Fitting an antibody to a Cellulomonas PKD domain

How does an antibody grip a surface where charged side chains lie among small hydrophobic patches? This site on a PKD domain-containing protein from Cellulomonas mixes arginines, acidic residues and threonines across strands and loops. Covering such polar groups strips them of water, a cost that new interactions must repay.

Target sequence: MPDVDGLCDDGTPLVYASTCEGWEPPWWRTVLEPGAAAWSPWERLDLGSCPADRLPAMTAEDFRRLALPAPVLRTQPAGDWVLVNIETVVMTDATPVVLTTDLLGVPVEVEARPTLFTYDFGDGSEPLVTRDAGRPWPDVTTYHVYERPGTAAITLTTTWSGRYRAIGASEWSDVAGTATTTTTGAPFRVEERTSRLVSGLCTDRPAPPDC

Starting antibody Fv: VH: EVKLEESGGGLVQPGGSMKLSCAASGFSIKDMYMDWVRQSPEKGLEWVAEIVDVENGIAIHYAESVKGRFTVSRDDSKSSVYLQMNSLRAEDTGIYYCSGDDFDYWGQGTLVTVSA VL: QVVLTQSPGIMSASPGEKVTITCSASSSVSSMYWFQQKPGTSPKLWIYSTSYLASGVPARFRGSGSGTSYSLTISRMEAEDAATYYCQQFGGNSVTFGGGTKLEIK

Backbone model:
């Protein structure tokens, strides 16, 4: 228990066990009741607080307002066309990012991490939903097989989770909810592989039927 | 406070069925992967199933050892995930954990024992 | 399916000793996750995305690696670090865990 000079009742200094950098000691209260001759005994109102306890909570809406950098979309093949019935590999970067922002006047550090990837392949197929950032040839893990020729574009939607803390604090708090970013790839052609066995030279007589 | 709480485990005979439940509180399971993971002395940690519900669909995957026998489902209005287990085998014995947000959150587990 | 092989299966370390636990993948993976589990408790996410410490994890822990070879390192062993550690990866439409490494204090 404190007294007015920060000492315990026995005259020793009031000591708190700090659990974080920037910890602030608890608030205490005493009251003088109407008609009372003396103030009430000191009552501790809380257990002290860390900087994270004094921050406003970062809402999902606050998190969604951050300018998260959309992860790159990489494909194999990387050119402007792919083949029907052959795997088109998709990959991205799942590296977390660290941003700074202001939360109701308090500067905070936010660590955002990609948690799931949704690929729309632009051909009417069901999206691919995965946690896998993907691997290039030959250890391919995430891909799509186009079944018809045409033009397509791949859209990657990345879902992010986050945690935040006041600048200089050591403890993280979780962000409630998620945010998304969208990466749209350049359009490409989907072409059929044509394999043709030449049954003879077109100069032969009789000419092969393929001519 | 974030919490996952499994229930529904117990003793069941081979060939029997059991349904596990996982209730989430203190966070939304929307747009998050939810997983079932089991643990036994013989196999250690073994992933069982995943489910995620995104704007334009639901993605569900199963370990090969449970495909066709187990069904995962979710009810976002109750913040809950379920694992329906059919045609149970002795090898399915273990502690079943519910996990969320890429294994960031874990429940306490519920014991499933498949024994004649 | 990617098979994760942890080494060693069991080890002991004295306080202050550097500890390294390895995880080898049967084919290349994008990243590695690590979990700590103490008896009677659920696994806890310890390291995510290969090298990022989960909330509350002491700075003496480090994750590293790429391709097929990943490791968890403790710079100076403490008694509270005695636990079983599992690696885990997301590959294809499946999730796999390593067999675990039981770390004991001497």
């Amino acid at each position: 228990m404190p007294d007015v000079d920060g000492l315990c009742d026995d005259g020793t200094p009031l000591v708190y066990a700090s659990t974080c950098e920037g910890w602030e000691p608890p608030w205490w209260r005493t009251v003088l009741e109407p008609g009372a001759a003396a103030w009430s005994p000191w009552e501790r109102l809380d257990l002290g607080s860390c900087p994270a306890d004094r921050l406003p909570a970062m809402t999902a809406e606050d998190f969604r307002r951050l300018a998260l950098p959309a992860p790159v979309l990489r494909t194999q093949p990387a050119g402007d066309w792919v083949l029907v019935n052959i795997e088109t590999v998709v990959m991205t970067d799942a590296t977390p990012v660290v941003l700074t922002t202001d939360l109701l006047g308090v500067p905070v550090e936010v660590e955002a991490r990609p948690t799931l990837f949704t690929y729309d392949f632009g051909d009417g197929s069901e999206p691919l939903v995965t946690r896998d950032a993907g691997r290039p040839w030959p250890d391919v893990t995430t891909y799509h097989v186009y079944e018809r020729p045409g033009t397509a574009a791949i859209t990657l939607t990345t879902t992010w989770s986050g945690r935040y803390r006041a600048i200089g604090a050591s403890e993280w708090s979780d962000v409630a909810g998620t945010a998304t970013t969208t990466t749209t790839g350049a359009p490409f052609r989907v072409e059929e592989r044509t394999s043709r066995l030449v049954s003879g030279l077109c100069t032969d007589r009789p000419a092969p039927p393929d001519c | 406070e974030v919490k996952l709480e499994e229930s529904g485990g117990g003793l069941v005979q081979p060939g029997g069925s059991m349904k596990l439940s996982c209730a989430a509180s203190g966070f939304s399971i929307k747009d998050m992967y939810m997983d079932w993971v089991r643990q036994s002395p013989e196999k250690g940690l073994e992933w069982v199933a995943e489910i995620v519900d995104v704007e334009n669909g639901i993605a569900i995957h199963y370990a090969e050892s449970v495909k066709g026998r187990f069904t995962v489902s979710r009810d976002d209005s109750k913040s809950s995930v379920y694992l329906q287990m059919n045609s149970l085998r002795a090898e399915d014995t273990g502690i079943y954990y519910c996990s969320g947000d890429d294994f960031d959150y874990w429940g306490q587990g519920t014991l499933v024992t498949v024994s004649a | 399916q990617v098979v994760l092989t942890q080494s060693p299966g069991i080890m002991s370390a004295s306080p202050g000793e550097k500890v390294t636990i390895t995880c080898s993948a049967s084919s290349s993976v994008s990243s590695m996750y690590w979990f700590q589990q103490k008896p009677g408790t659920s696994p806890k996410l310890w390291i995510y995305s290969t090298s990022y410490l989960a909330s509350g994890v002491p700075a003496r822990f480090r994750g590293s690696g790429s391709g097929t070879s990943y490791s968890l390192t403790i710079s100076r062993m403490e008694a509270e670090d005695a636990a079983t550690y599992y690696c885990q990866q997301f590959g294809g439409n499946s999730v796999t865990f390593g067999g675990g490494t039981k770390l004991e204090i001497k």

All structures and binding outcomes here are computed predictions, and none is an experimental result. Numbering is sequential along each chain, not by an antibody convention. Binder residues are marked VH or VL, and unmarked residues are the target's. Each variant is built on the best design so far and compared with it.

1. Q: VH Y33 in CDR-H1 lies against L116, T130 and R131 and hydrogen-bonds to the backbone of V129 and T130. What does VH Y33→A do?

A: The variant ranks worse and is dropped. Alanine keeps only the R131 contact, and in this setting nothing appears to make up for the lost ring and hydroxyl.

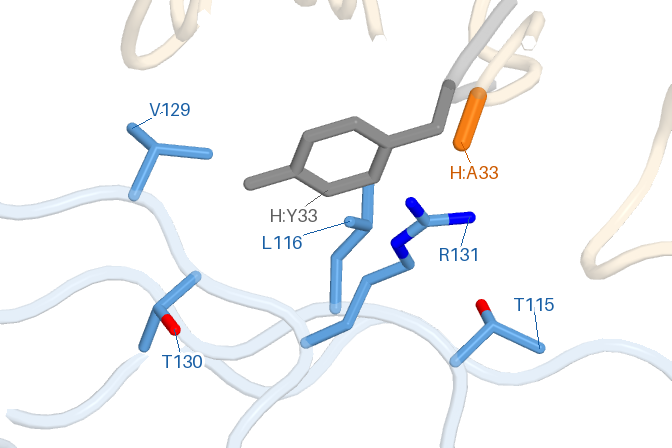
VH Y33→A near L116, V129, T130 and R131, with the old side chain gray, the new one orange and target residues blue. Dashes in these pictures mark polar contacts in a single prediction; the text goes by what most predictions agree on, which may be fewer bonds.

2. Q: VL A54 in CDR-L2 only grazes R163. Does VL A54→S matter?

A: The ranking holds level, so alanine stays. Serine also just grazes R163, and its hydroxyl finds no steady partner on the target.

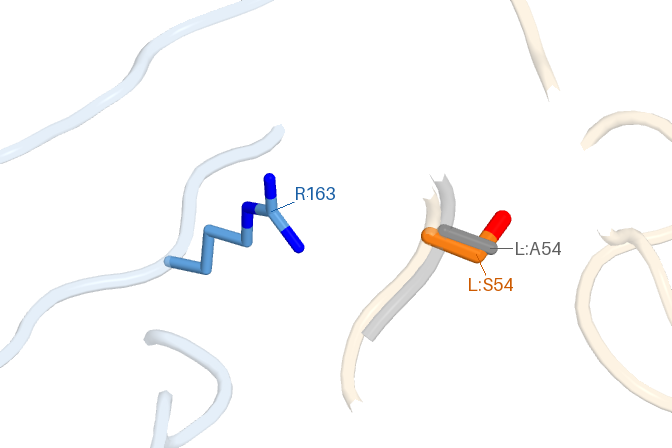
VL A54→S beside R163.

3. Q: VL Y52 in CDR-L2 rests on P96. What follows from VL Y52→V?

A: It ranks far worse, and tyrosine stays. Valine only brushes P96 and E111. Aromatic rings stack well on proline, and a short branched side chain probably cannot supply that flat face.

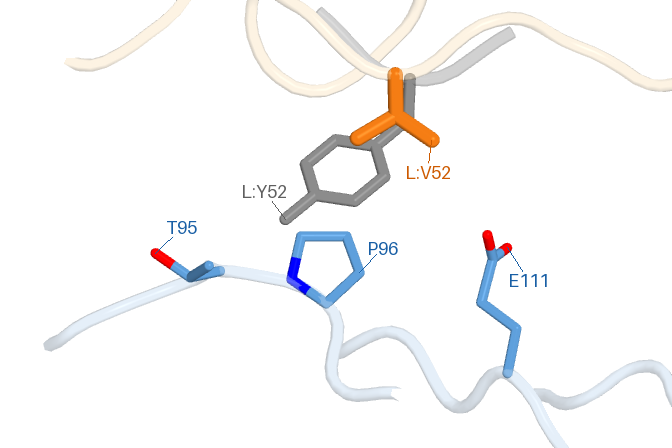
VL Y52→V with T95, P96 and E111.

4. Q: VH Y33 spans L116 and V129 to R131, while VL F90 in CDR-L3 leans on R131. How do VH Y33→G and VL F90→Y fare together?

A: The pair ranks better and is carried forward. VH G33 makes no lasting contact, VL Y90 reaches D132 as well as R131, and the VL G92 backbone gains a hydrogen bond to T130. Salt bridges from VH D101 to R113 and VH D102 to R131 disappear. CDR-L3 may settle more closely, though neither edit is isolated. Despite the alanine result, VH Y33 is dispensable in this combination.

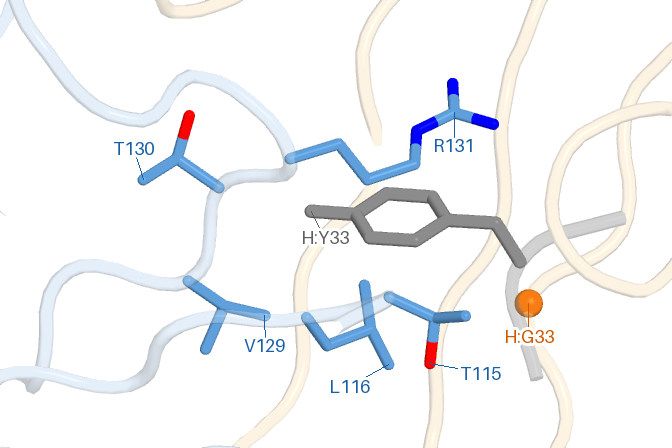
VH Y33→G with L116, V129, T130 and R131.

5. Q: VH G57 in CDR-H2 skims V129, and VH F103 in CDR-H3 skims R131. What comes of VH G57→T with VH F103→D?

A: This variant ranks far worse and is discarded. VH T57 meets P127 and VH D103 forms a salt bridge with R131, but VL S49 leaves P96 and VL Y90 leaves D132. Another acid may crowd those already around R131, or losing the glycine or the ring may distort a loop.

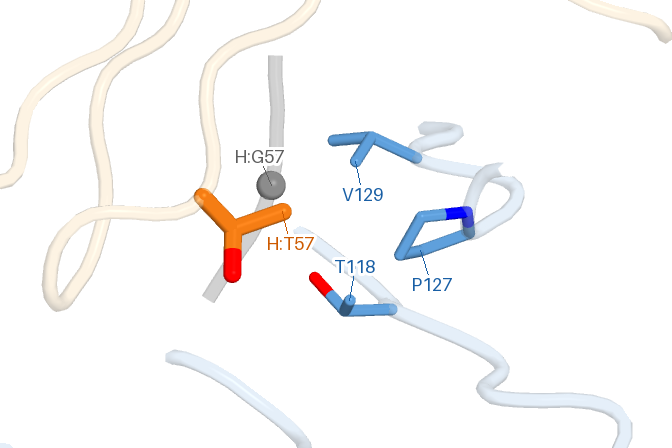
VH G57→T near T118, P127 and V129.

6. Q: In CDR-L3, VL G91 sits lightly against D132, and the VL G92 backbone hydrogen-bonds to T130 and D132. What about VL G91→D plus VL G92→R?

A: Together they rank far worse, so both glycines remain. VL R92 touches T141 but loses those backbone bonds, and VL D91 sits near the like-charged D132. Either change could be responsible.

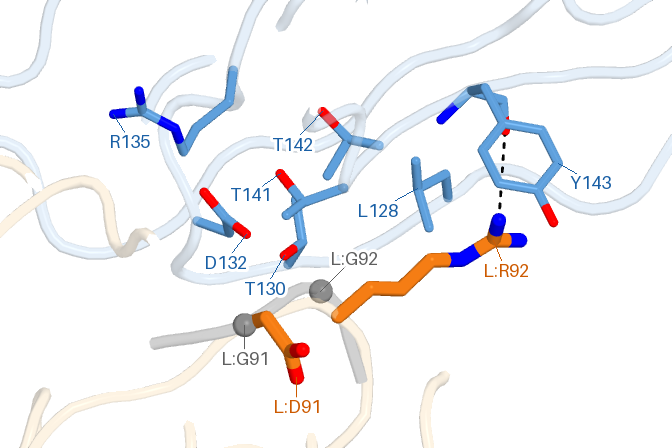
VL G91→D and VL G92→R near T130, D132, R135 and T141.

7. Q: VL S31 in CDR-L1 has no lasting contact with the target. What happens with VL S31→Y?

A: It ranks better and becomes the best design so far. Tyrosine lies against A94 and A133 and hydrogen-bonds to T95 and the A94 backbone. Elsewhere, VL S49 bonds to the A94 backbone, VL Q89 to R135 and the VH D101 backbone to R113. The long, polar-tipped ring seems to bridge two target loops beyond serine's reach.

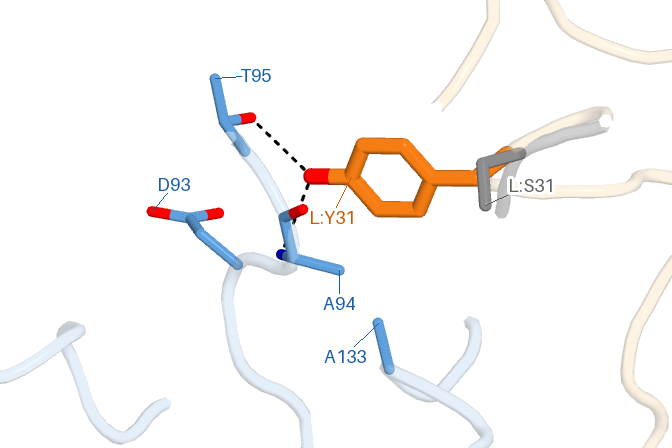
VL S31→Y among D93, A94, T95 and A133.

8. Q: VL Q89 in CDR-L3 now hydrogen-bonds to R135. How does VL Q89→H compare?

A: The result ranks far worse, and glutamine is retained. Histidine makes no steady contact, and hydrogen bonds from VL S28 to D139, VL S49 to A94 and VL Y90 to R135 also go. The flexible amide probably supports a network that the stiffer ring cannot.

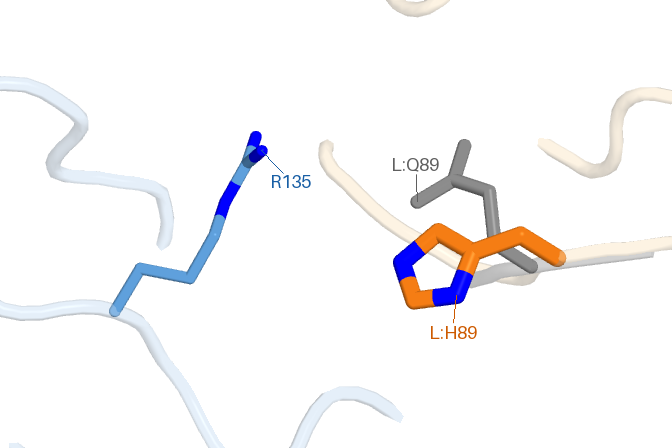
VL Q89→H beside R135.

9. Q: VH V54 in CDR-H2 touches L116. What does VH V54→I change?

A: The ranking is about the same, so valine stays. Isoleucine still touches L116, while VH V52 loses V129 and VH D101 loses its backbone bond to R113. The extra carbon appears to add little.

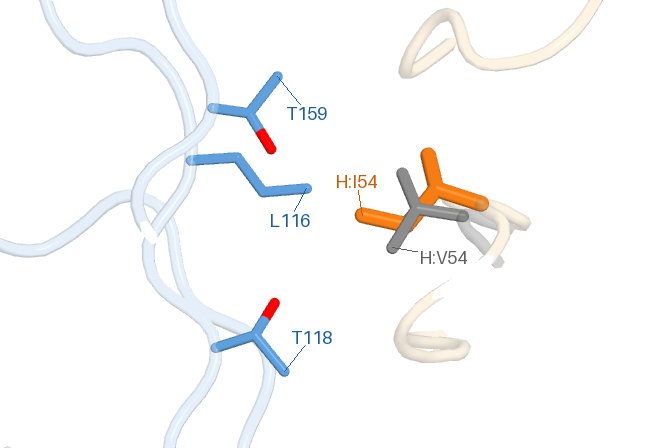
VH V54→I near L116, T118 and T159.

10. Q: VL S27 in CDR-L1 brushes D139. Where does VL S27→T land?

A: It ranks about even and is not kept. Threonine only skirts R135 and D139, suggesting that its methyl group has little to cover.

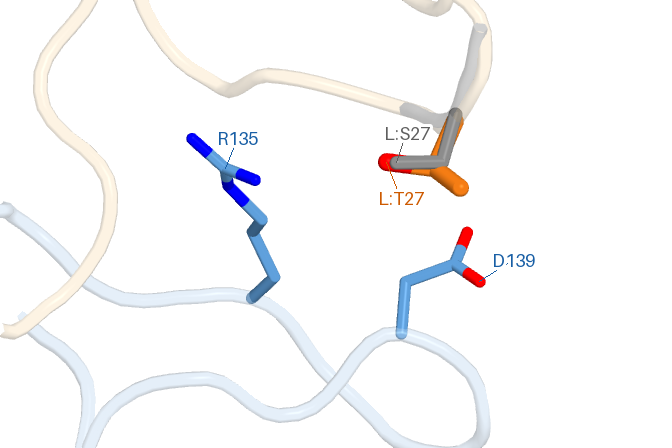
VL S27→T with R135 and D139.

11. Q: VL S30 in CDR-L1 hydrogen-bonds to the G134 backbone, while VL S49 in CDR-L2 bonds to the A94 backbone and touches P96. How do VL S30→G and VL S49→R perform?

A: They rank worse and are set aside. Arginine keeps the old contacts and adds a bond to the P114 backbone. Glycine, however, gives up G134, and VL Q89 and VL Y90 lose their bonds to R135. A looser hold on that loop may outweigh the gain.

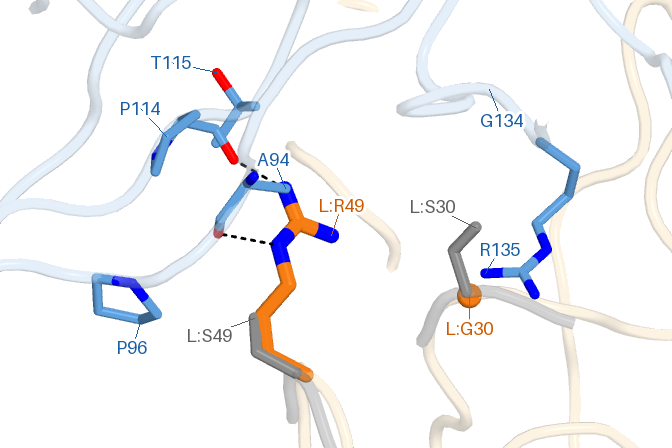
VL S30→G and VL S49→R near A94, P96, P114, G134 and R135.

12. Q: Framework residue VL Y48 covers P96 and R113 and hydrogen-bonds to E111 and R163, while VL Y52 rests on T95 and P96. What is the effect of VL Y48→M with VL Y52→G?

A: The variant ranks worse, so both tyrosines stay. Methionine retains only R113 and glycine has no steady contact, although VH D101 regains its salt bridge to R113. Uncovering P96 is a likely cost, consistent with VL Y52→V.

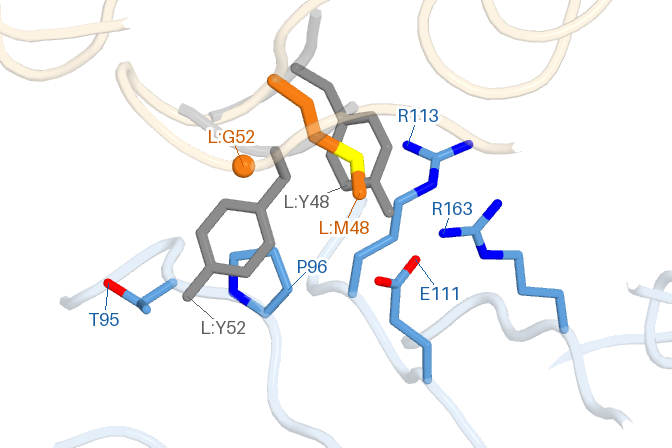
VL Y48→M and VL Y52→G with T95, P96, E111, R113 and R163.

13. Q: VL Y48 has those same contacts, and VL L53 in CDR-L2 bonds to R163 through its backbone. What do VL Y48→A and VL L53→F yield?

A: This pair ranks worse and is left behind. Phenylalanine preserves the backbone bond, but alanine hardly reaches R113. VH D102 gains a salt bridge to R113, while VL Y31 loses a bond to T95. The missing tyrosine is the likelier cause, though it is not tested alone.

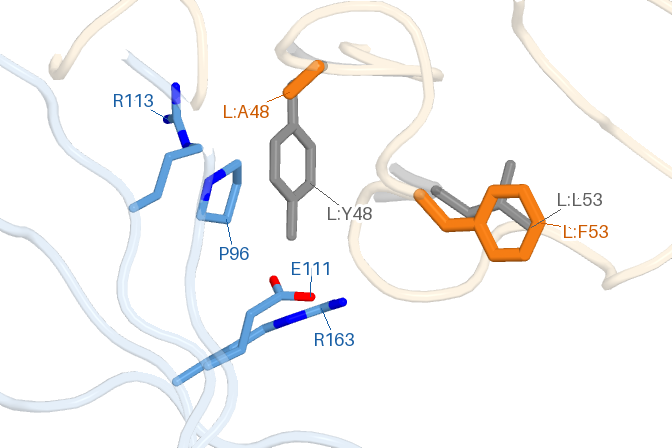
VL Y48→A and VL L53→F with P96, E111, R113 and R163.

14. Q: VH V52 in CDR-H2 contacts L116 and V129, and VL G91 grazes D132 and R135. How does VH V52→I fare alongside VL G91→L?

A: The combination ranks worse and is not adopted. Isoleucine keeps valine's contacts, and leucine meets R135 and T141. VL S28 trades its backbone bonds to R135 and D139 for a side-chain bond to R135, and VH V54 leaves L116. These particular shapes may nudge their neighbours out of place.

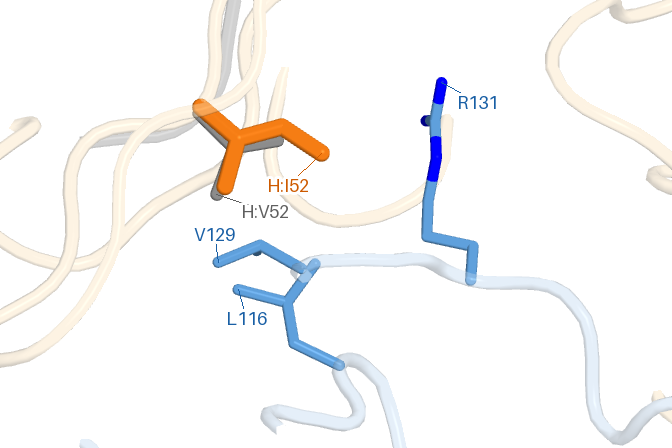
VH V52→I near L116, V129 and R131.

15. Q: Neither VH M32 in CDR-H1 nor VH E55 in CDR-H2 holds a contact with the target. What results from VH M32→F and VH E55→P?

A: The variant ranks better, and both edits are kept. Phenylalanine lies on G177 and T178, while proline stays clear of the target. VH V54 shifts from L116 to V129, which VH H61 joins and VH V52 leaves. The ring may benefit from the exposed backbone at G177, and proline may stiffen its loop, but their contributions cannot be separated.

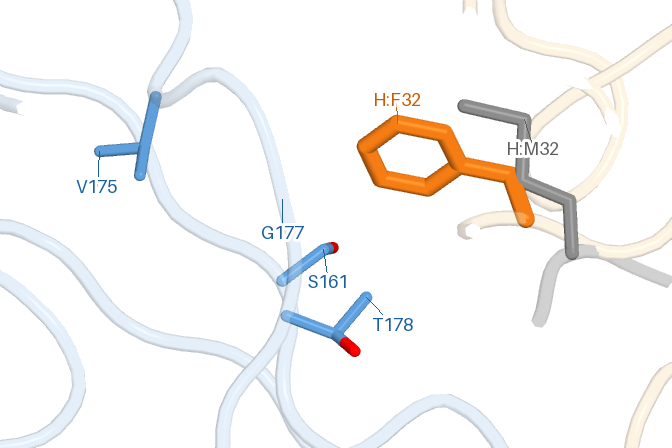
VH M32→F near S161, V175, G177 and T178.

16. Q: VH V52 now touches L116, and VL G91 still grazes D132 and R135. What about VH V52→L with VL G91→Y?

A: The ranking hardly moves, and neither edit is kept. Tyrosine gains T141, whereas leucine only brushes L116, V129 and R131, and VH H61 loses V129. Gains and losses may cancel, and bulk at VL 91 is evidently tolerable in this pairing.

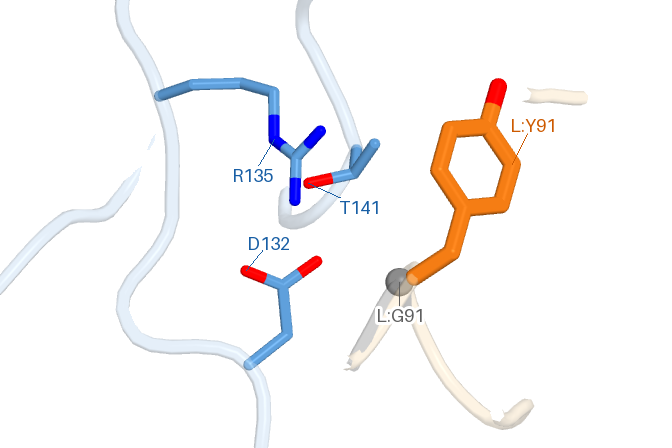
VL G91→Y with D132, R135 and T141.

17. Q: VH S28 in CDR-H1 makes no steady contact. Does VH S28→T make a difference?

A: It ranks about the same, so serine remains. VH F32 picks up A176, but threonine itself stays away from the target, which probably explains the tie.

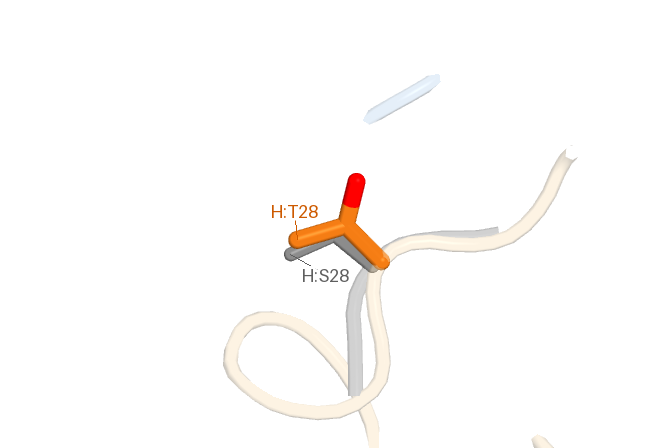
VH S28→T, with no target residue close enough to draw.

The best design overall is variant 15, carrying VH M32→F, VH Y33→G, VH E55→P, VL S31→Y and VL F90→Y. It ranks far better than the start, and its interface is predicted with confidence.

Final sequence: VH: EVKLEESGGGLVQPGGSMKLSCAASGFSIKDFGMDWVRQSPEKGLEWVAEIVDVPNGIAIHYAESVKGRFTVSRDDSKSSVYLQMNSLRAEDTGIYYCSGDDFDYWGQGTLVTVSA VL: QVVLTQSPGIMSASPGEKVTITCSASSSVSYMYWFQQKPGTSPKLWIYSTSYLASGVPARFRGSGSGTSYSLTISRMEAEDAATYYCQQYGGNSVTFGGGTKLEIK

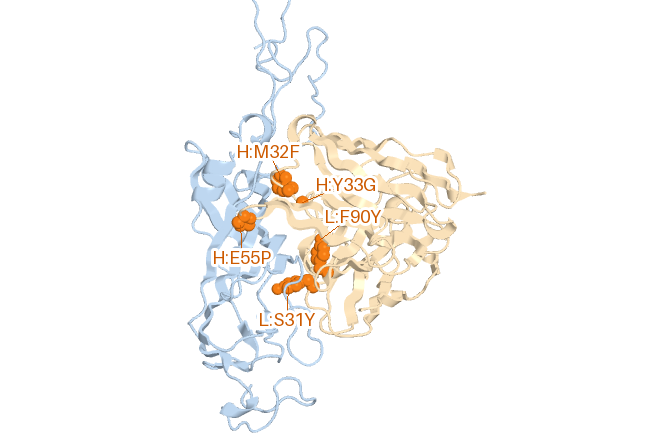
The final complex, with the target pale blue, the binder pale orange and side chains that differ from the start as orange spheres.

What does this target want? The predictions favor tyrosines around its A94 to P96 loop: VL Y31 bridging to A133, VL Y52 on P96, and VL Y48 extending to E111, R113 and R163. They also favor the amide of VL Q89 at R135. Paired edits lend more tentative support to VL Y90 at R131 and D132 with glycine at VH 33, VH F32 over G177 and T178 with proline at VH 55, and keeping VL S30 and VL G92 for their hydrogen bonds. In the model, VH D35, VH E50 and VH D102 pair with R131, though none is varied, and valines at VH 52 and 54 suffice for L116 and V129.

The predictions disfavor stripping the rings from around P96, histidine at VL 89, and the combinations that put charges at VL 91 and 92 or another acid at VH 103. Small swaps at the rim change little, and a new salt bridge or hydrogen bond is no guarantee of better predicted binding when existing contacts are lost.